Biochemist: The target is a HEAT repeat domain-containing protein from Shouchella, possibly just one domain of it: MDKNEEVSLSLRKIANSSEMNQVAAAMKEVRRSGKAALPLLIDALHGEDPMLRDIACAVLGELGSDAGEAVPKLIELMQTSSEETRMAAALSLMRIGPDSLPLLEETAKKSVGLTKFWACWAISWLDPSRLDQDMIVCLKAEQEQPTSEVTPFAAAEAVGKVIAWQLKEAD

The starting binder is a 66-residue minibinder: SPISRSKLSDLKFVYSTFLAQGDDDADDDDIYRIARRRADFFNKNTSVSFTTEQLFNFLKEAKAGR

Predicted structure:
């Protein structure tokens, strides 16, 4: 069985099962497959199966910088999808690395609400020096007045990264 | 039955932030401690629940797959 068949099988197992080990196995297969998995995952991201699309969205980040081509679609999903998909896309953009920064910064500047929050969150993990004051206010506001179940925790971690960076700059 | 979207996104959060922290020196006791803290958070604050043992095994598999 080639690497693409193994990845495809892992994705379908998650789509048809509630088993947590299937999610870990799929992410492991994606990391092992590297760039070879990218065409399969891009096809799933654009496909008609919403659960398979959401799984592909979640695992694409494990390709790291090899997944730079997926960055525009992940940004689109942050803007157009449910909170669960928005969060998964932002996490994958963070895992992809610095190639995500230009579009994350644009999104953080032009968006509102949780789309803005998750873009700012991802920037805080990638390079907090890229956050302007408005973006930092967005993170703190979500920490104080959360609008989603996970965001108080995520916001606290992001604010922590901002503070750590600010303390380093004060040296 | 299919994994819920909420559970998938929460697992992704745990997975991605765990690996991004880069704690390569974490032993099983460290991973168990992380799993307990994360399980406690999700069980108290979200509609998705995990046991500490479920998250422990999940994070061990994540670390082993690096």

Where do they meet?

Structural biologist: On a mostly helical face of the target, where nonpolar residues such as Met20, Met27, Leu91 and Phe153 lie among charged ones such as Asp54, Glu62 and Arg95. The binder's first helix makes most of the contacts, helped by its other two helices and its loops. All structures and binding effects here are computed rather than measured, so they may be mistaken.

Biochemist: The best design so far is our reference for each trial. What happens with S16D? The binder's Ser16, in the first helix, rests against the target's Leu91 and Arg95.

Structural biologist: It is predicted to be advantageous and becomes the reference. Asp16 keeps both contacts and adds a salt bridge to Arg95. That pairing probably outweighs the nearby negative charge of the target's Glu62, which also loses its salt bridge to the binder's Lys12.

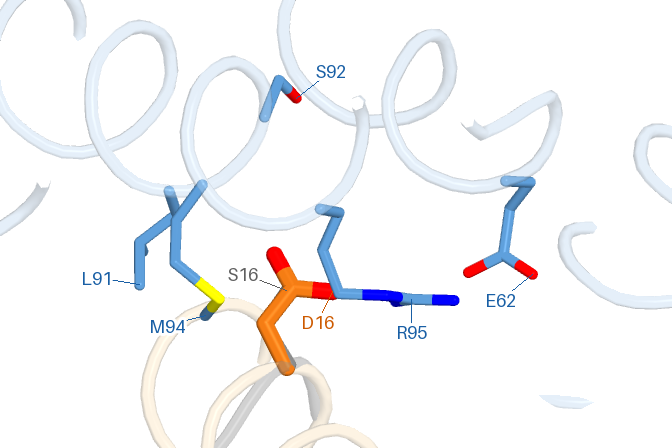
S16D beside the target's Glu62, Leu91 and Arg95, with the old side chain gray, the new one orange and target residues blue. These views use one predicted model apiece and draw its polar contacts as dashes; only those that persist from model to model count as bonds in the text.

Biochemist: And N57D? Asn57, in the binder's third helix, only grazes the target's Asn21.

Structural biologist: It is predicted to be tolerated, with no real change, so the reference stays. Aspartate is just as loosely engaged, presumably leaving its charge little to act on.

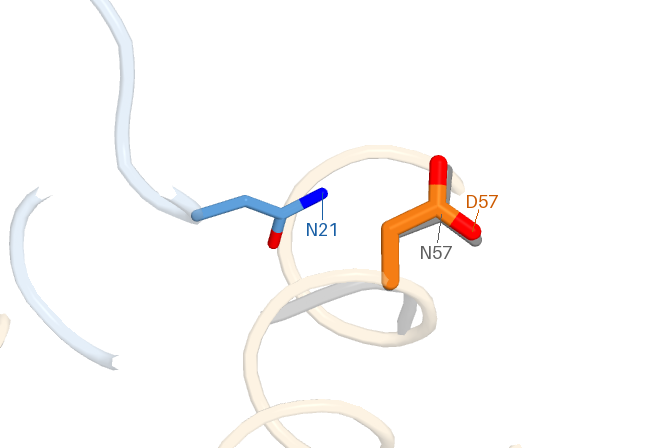
N57D near the target's Asn21.

Biochemist: What about G65Y, in the binder's C-terminal loop? The Gly65 backbone hydrogen-bonds to the target's Arg31.

Structural biologist: The calculation has no clear preference, and glycine stays. Tyrosine keeps that bond and leans on the target's Lys28, but the binder's Glu61 loses its salt bridge to the same lysine. Gain and loss may cancel.

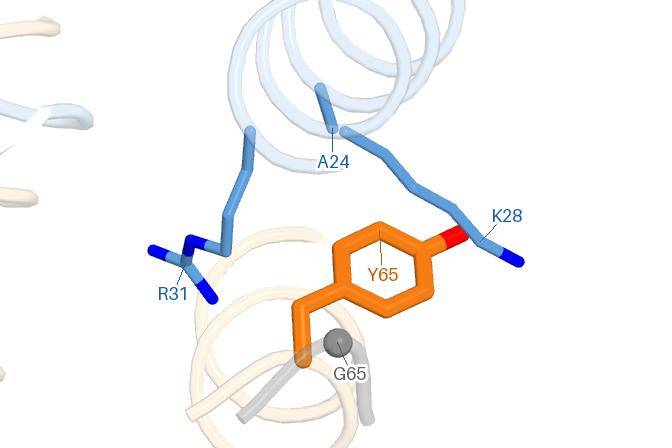
G65Y with the target's Ala24, Lys28 and Arg31.

Biochemist: Next is A62L, in the third helix. The binder's Ala62 hardly reaches the target's Arg31.

Structural biologist: This mutation is expected to enhance affinity and is carried forward. Leucine lies against the target's Ala24, Met27 and Lys28, and its backbone hydrogen-bonds to Arg31. The larger side chain plausibly covers nonpolar surface that alanine leaves open.

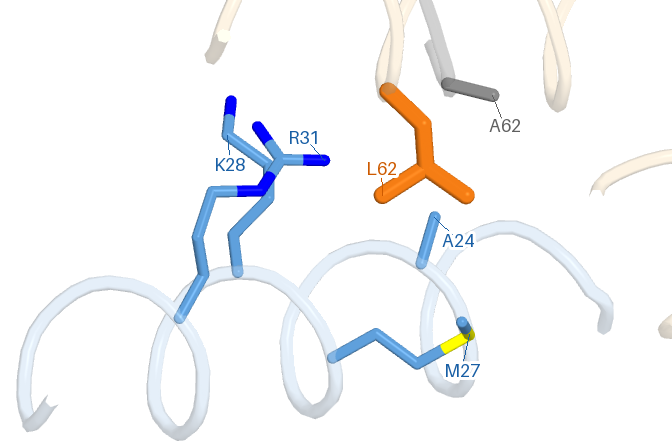
A62L with the target's Ala24, Met27, Lys28 and Arg31.

Biochemist: How does K12F fare? Lys12, in the binder's first helix, touches the target's Cys57, Ala58, Ala88, Leu91 and Ser92, with hydrogen bonds to Ser92 and the backbones of Cys57 and Ala58.

Structural biologist: The variant is expected to be a stronger binder and becomes the reference. Phenylalanine gives up those bonds and settles against the target's Met27, Ile55 and Ala58. Burying a charge is costly, so these largely nonpolar surroundings probably suit an aromatic ring better.

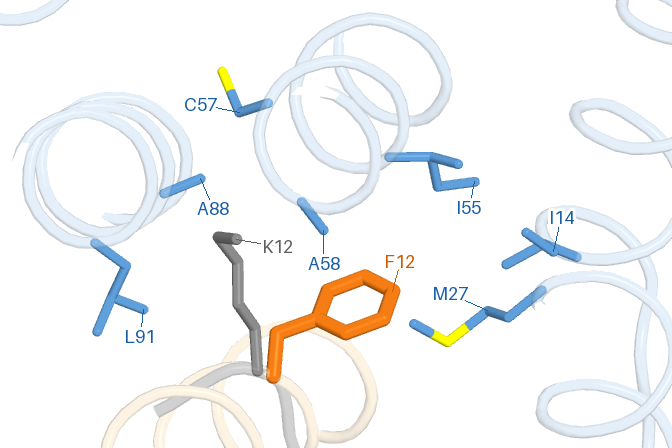
K12F among the target's Met27, Ile55, Cys57, Ala58 and Leu91.

Biochemist: What does N57D do in this background, where the binder's Asn57 has no lasting contact with the target?

Structural biologist: It is predicted to be neutral and is not kept. Aspartate finds no partner either, which suggests this position lies outside the working interface.

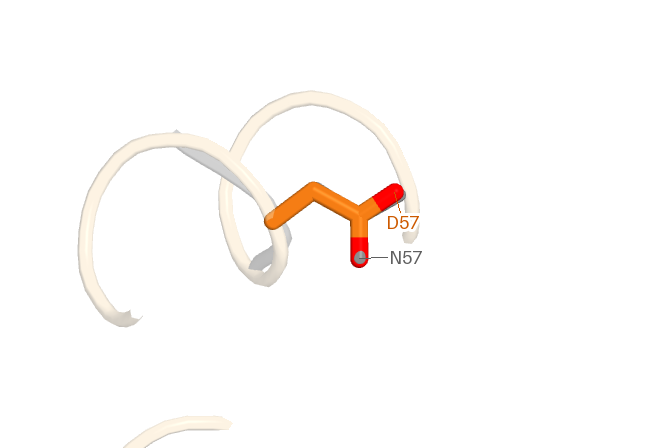
N57D, with no target residue close enough to be drawn.

Biochemist: Now F13Y/R38V/E61K. The binder's Phe13, in the first helix, nestles among the target's Met87, Leu91, Trp118, Val150, Phe153 and Ala154. Arg38, in the second, touches the target's Phe153 and pairs with Glu157, while Glu61, in the third, pairs with the target's Lys28.

Structural biologist: The combination is predicted to be severely damaging and is dropped. Tyr13 loses Trp118 and Phe153, Val38 makes no steady contact, and Lys61 touches the target's Asn21 instead. Both salt bridges go, and a hydroxyl enters a nonpolar pocket. Any of these could matter, and the trial cannot separate them.

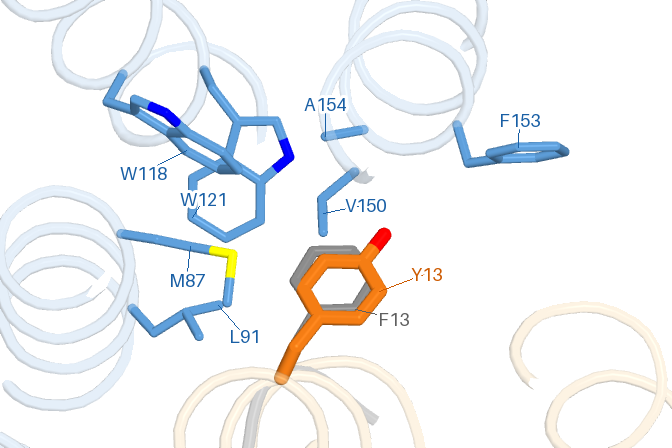
F13Y among the target's Met87, Leu91, Trp118, Val150, Phe153 and Ala154.

Biochemist: What of P2R/D10G/L62A? In the binder, Pro2 of the N-terminal loop touches the target's Asn16, Asp10 of the first helix skims its Met87 and Val150, and Leu62 covers its Ala24, Met27 and Lys28.

Structural biologist: The set is favored by the calculation, and all three enter the reference. Arg2 touches the target's Ala15 and hydrogen-bonds to Asn16, Gly10 has no steady contact, and Ala62 only brushes the surface. The new bond may help, as may removing an acid beside nonpolar residues, but no single mutation can take credit. Leu62, advantageous earlier, appears dispensable in this combination.

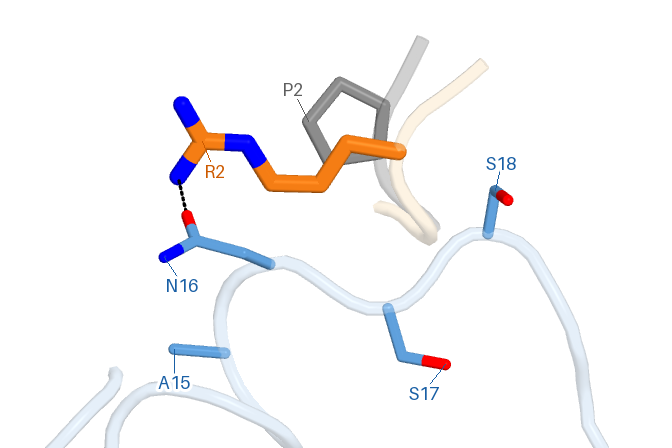
P2R beside the target's Ala15, Asn16, Ser17 and Ser18.

Biochemist: Then R2H/R38D/F58H. The binder's Arg2 contacts the target's Ala15 and Asn16, and Arg38 its Phe153 and Glu157. Phe58, in the third helix, lies on the target's Met20 and Ala24, with a backbone hydrogen bond to Asn21.

Structural biologist: This is expected to be a far weaker binder, and the reference stands. The prediction finds no reliable placement for it, so there are no new contacts to describe. An acid near Glu157 and a more polar ring against Met20 are plausible liabilities, though only as conjecture.

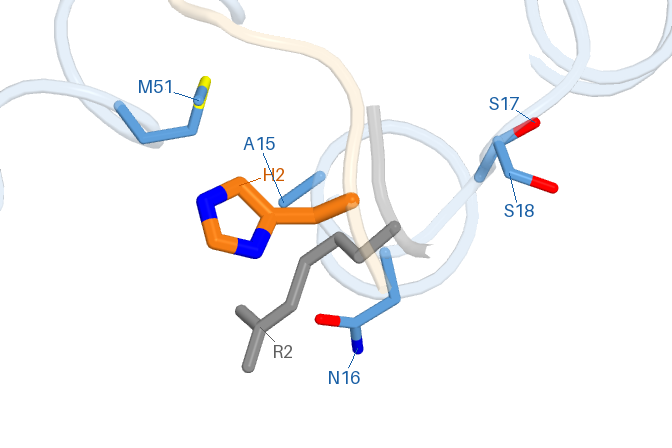
R2H with the target's Ala15, Asn16, Ser17 and Ser18.

Biochemist: And R5V/F13Y/R38L? Arg5, in the binder's first helix, forms a salt bridge with the target's Asp54, hydrogen-bonds to Ser82 and Thr85, and touches Pro50 and Glu84. The binder's Phe13 and Arg38 sit as before, around the target's Phe153.

Structural biologist: Together they are expected to reduce affinity sharply, so none is kept. Val5 touches the target's Met51 and Glu84 but cannot make arginine's polar bonds. Leu38 retains only Phe153. Tyr13 hydrogen-bonds to the target's Glu157 while losing Trp118 and Val150. F13Y now appears in two heavily disfavored sets, which casts suspicion on it without isolating it.

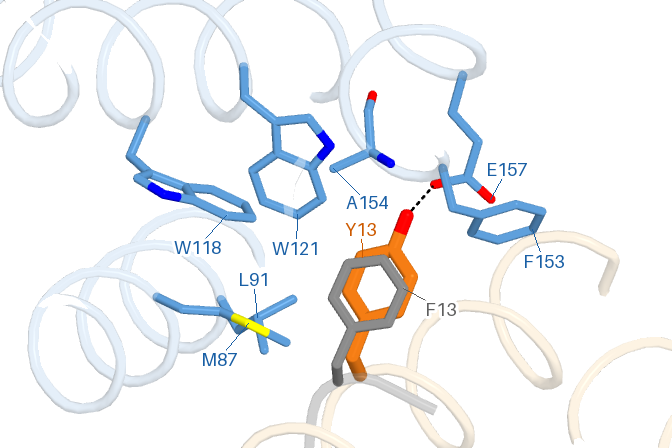
F13Y with the target's Met87, Leu91, Trp118, Trp121, Phe153 and Glu157.

Biochemist: What about R5Y alone, replacing that same arginine at the target's Asp54, Ser82 and Thr85?

Structural biologist: It is predicted to be tolerated, without a gain, and Arg5 stays. Tyrosine hydrogen-bonds to Asp54 and lies along the target's Pro50, Met51 and Glu84. The salt bridge seems replaceable by a large side chain that still reaches Asp54.

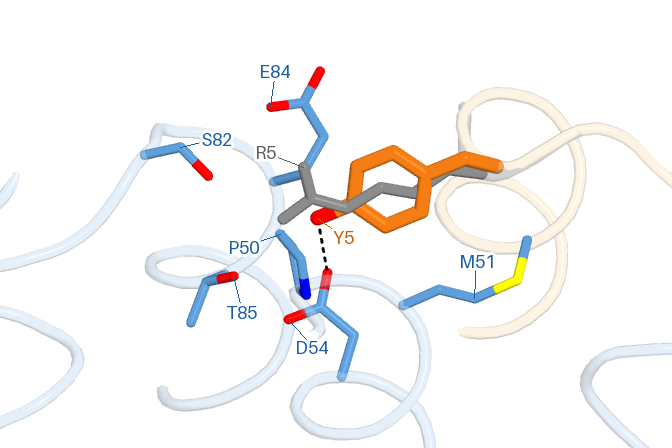
R5Y with the target's Pro50, Met51, Asp54, Ser82, Glu84 and Thr85.

Biochemist: How about F42L? Phe42, in the binder's second helix, touches the target's Val150.

Structural biologist: The calculation disfavors it, so phenylalanine remains. Leucine makes no steady contact, and the neighboring binder residue Phe41 loses Val150 too. The larger ring probably both reaches the target and supports the packing around it.

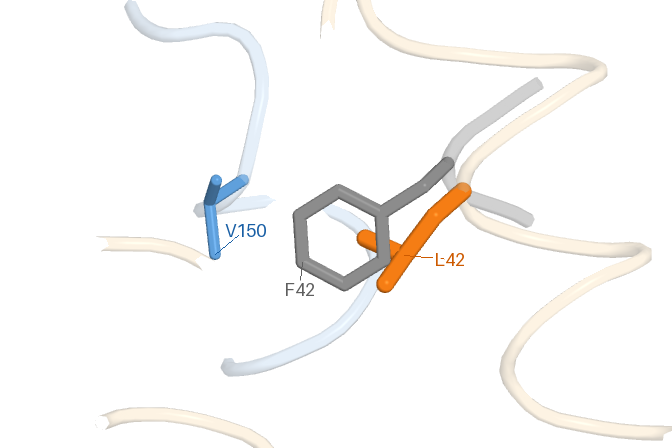
F42L near the target's Val150.

Biochemist: And R2Y? The binder's Arg2 touches the target's Ala15 and hydrogen-bonds to Asn16.

Structural biologist: Affinity is expected to stay about the same, and so the reference is unchanged. Tyrosine still touches Asn16 but makes no hydrogen bond, suggesting that bond contributes little.

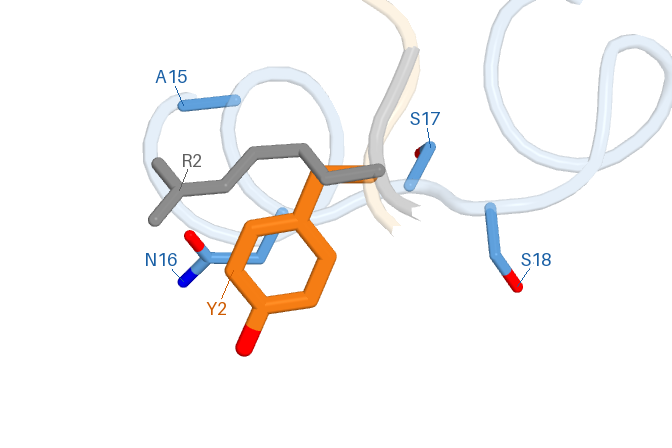
R2Y beside the target's Ala15, Asn16, Ser17 and Ser18.

Biochemist: Now I3V/F12L/A64G. The binder's Ile3, in the N-terminal loop, lies along the target's Ser17 through Met20, with a backbone hydrogen bond to Ser17. Phe12 meets the target's Met27, Ile55 and Ala58, and the Ala64 backbone, in the C-terminal loop, bonds to its Lys28.

Structural biologist: These are strongly disfavored by the calculation and are set aside. Val3 keeps only the backbone bond, Leu12 only Ala58, and Gly64 scarcely reaches Lys28. The binder's Leu8 also loses the target's Ile14 and Val23. Every side chain shrinks, so looser packing is a likely cause, though the blame cannot be divided.

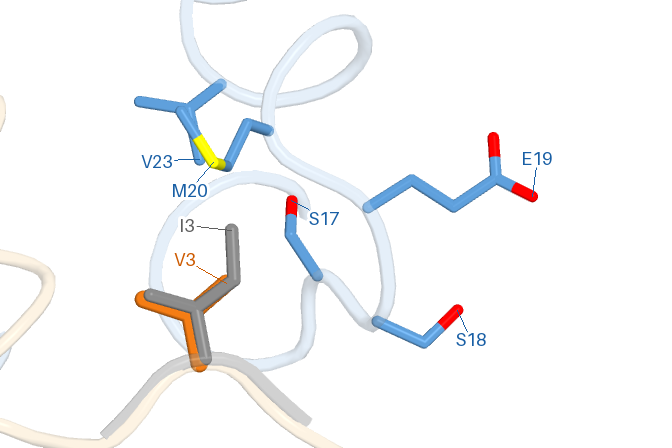
I3V with the target's Ser17, Ser18, Glu19, Met20 and Val23.

Biochemist: What does R38N do by itself? The binder's Arg38 rests on the target's Phe153 and pairs with Glu157.

Structural biologist: It is predicted to make little difference and is not adopted. Asparagine still touches Phe153, and the binder's Arg37 takes over the salt bridge, which may compensate. Losing Arg38 therefore need not explain the earlier setbacks, although other replacements could behave differently.

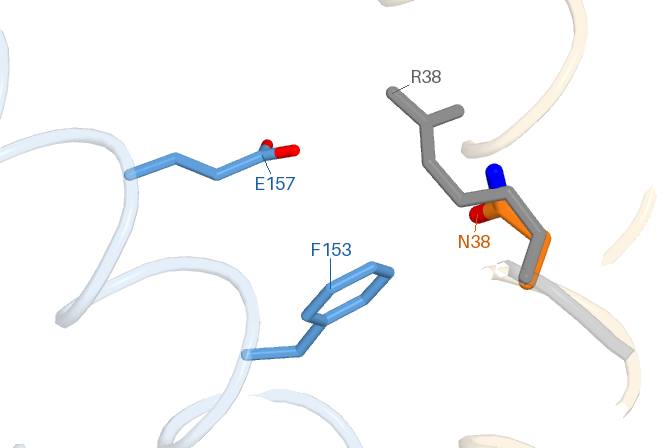
R38N with the target's Phe153 and Glu157.

Biochemist: And R2N, where the binder's arginine meets the target's Ala15 and Asn16?

Structural biologist: This is predicted to be tolerated, with no advantage, so Arg2 remains. Asparagine keeps the contact and hydrogen bond with Asn16, though the binder's Ile3 loses some packing. Taken with R2Y, this suggests the position needs no positive charge.

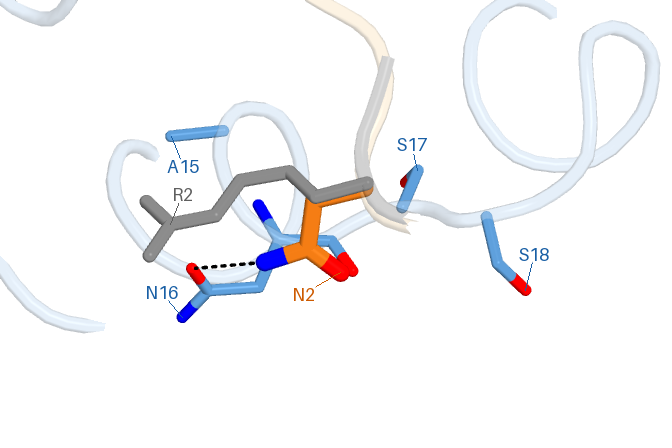
R2N beside the target's Ala15, Asn16, Ser17 and Ser18.

Biochemist: Which design comes out best overall?

Structural biologist: The one carrying P2R/D10G/K12F/S16D, with position 62 back at alanine. It has a confidently modelled interface and is expected to be a much stronger binder than the start: SRISRSKLSGLFFVYDTFLAQGDDDADDDDIYRIARRRADFFNKNTSVSFTTEQLFNFLKEAKAGR

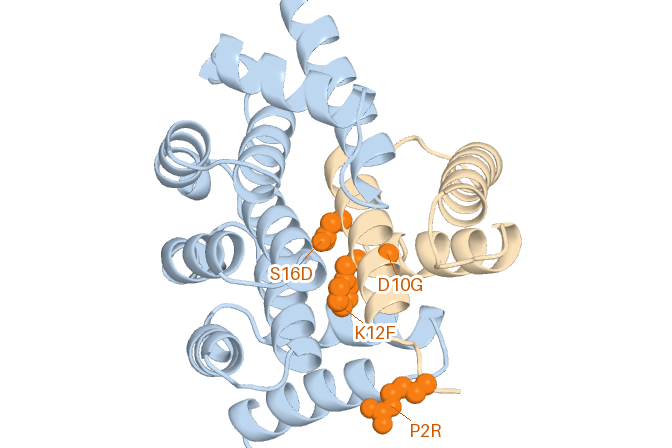
The whole final complex, with the target pale blue, the binder pale orange and side chains that differ from the start as orange spheres.

Biochemist: So what does this target want from a binder?

Structural biologist: The predictions favor a largely nonpolar first helix with well-placed polar partners. Single mutations support an aromatic ring at binder position 12, against the target's Met27, Ile55 and Ala58, an acid at 16, facing its Arg95, and phenylalanine over leucine at 42, beside its Val150. At binder position 5, arginine or tyrosine can reach the target's Asp54. Leucine at 62 helps in one background but is not essential.

The binder's Ile3, Phe13 and Phe58 also carry the modelled interface and look worth keeping, though that evidence comes only from combined mutations. Positions 2, 57 and 65 accept the individual substitutions tried, and 38 accepts asparagine. The predictions argue against shrinking the nonpolar side chains at 3, 12 and 42 and, more tentatively, against adding polarity at 13 or 58 or reversing the charges that face the target's Lys28 and Glu157.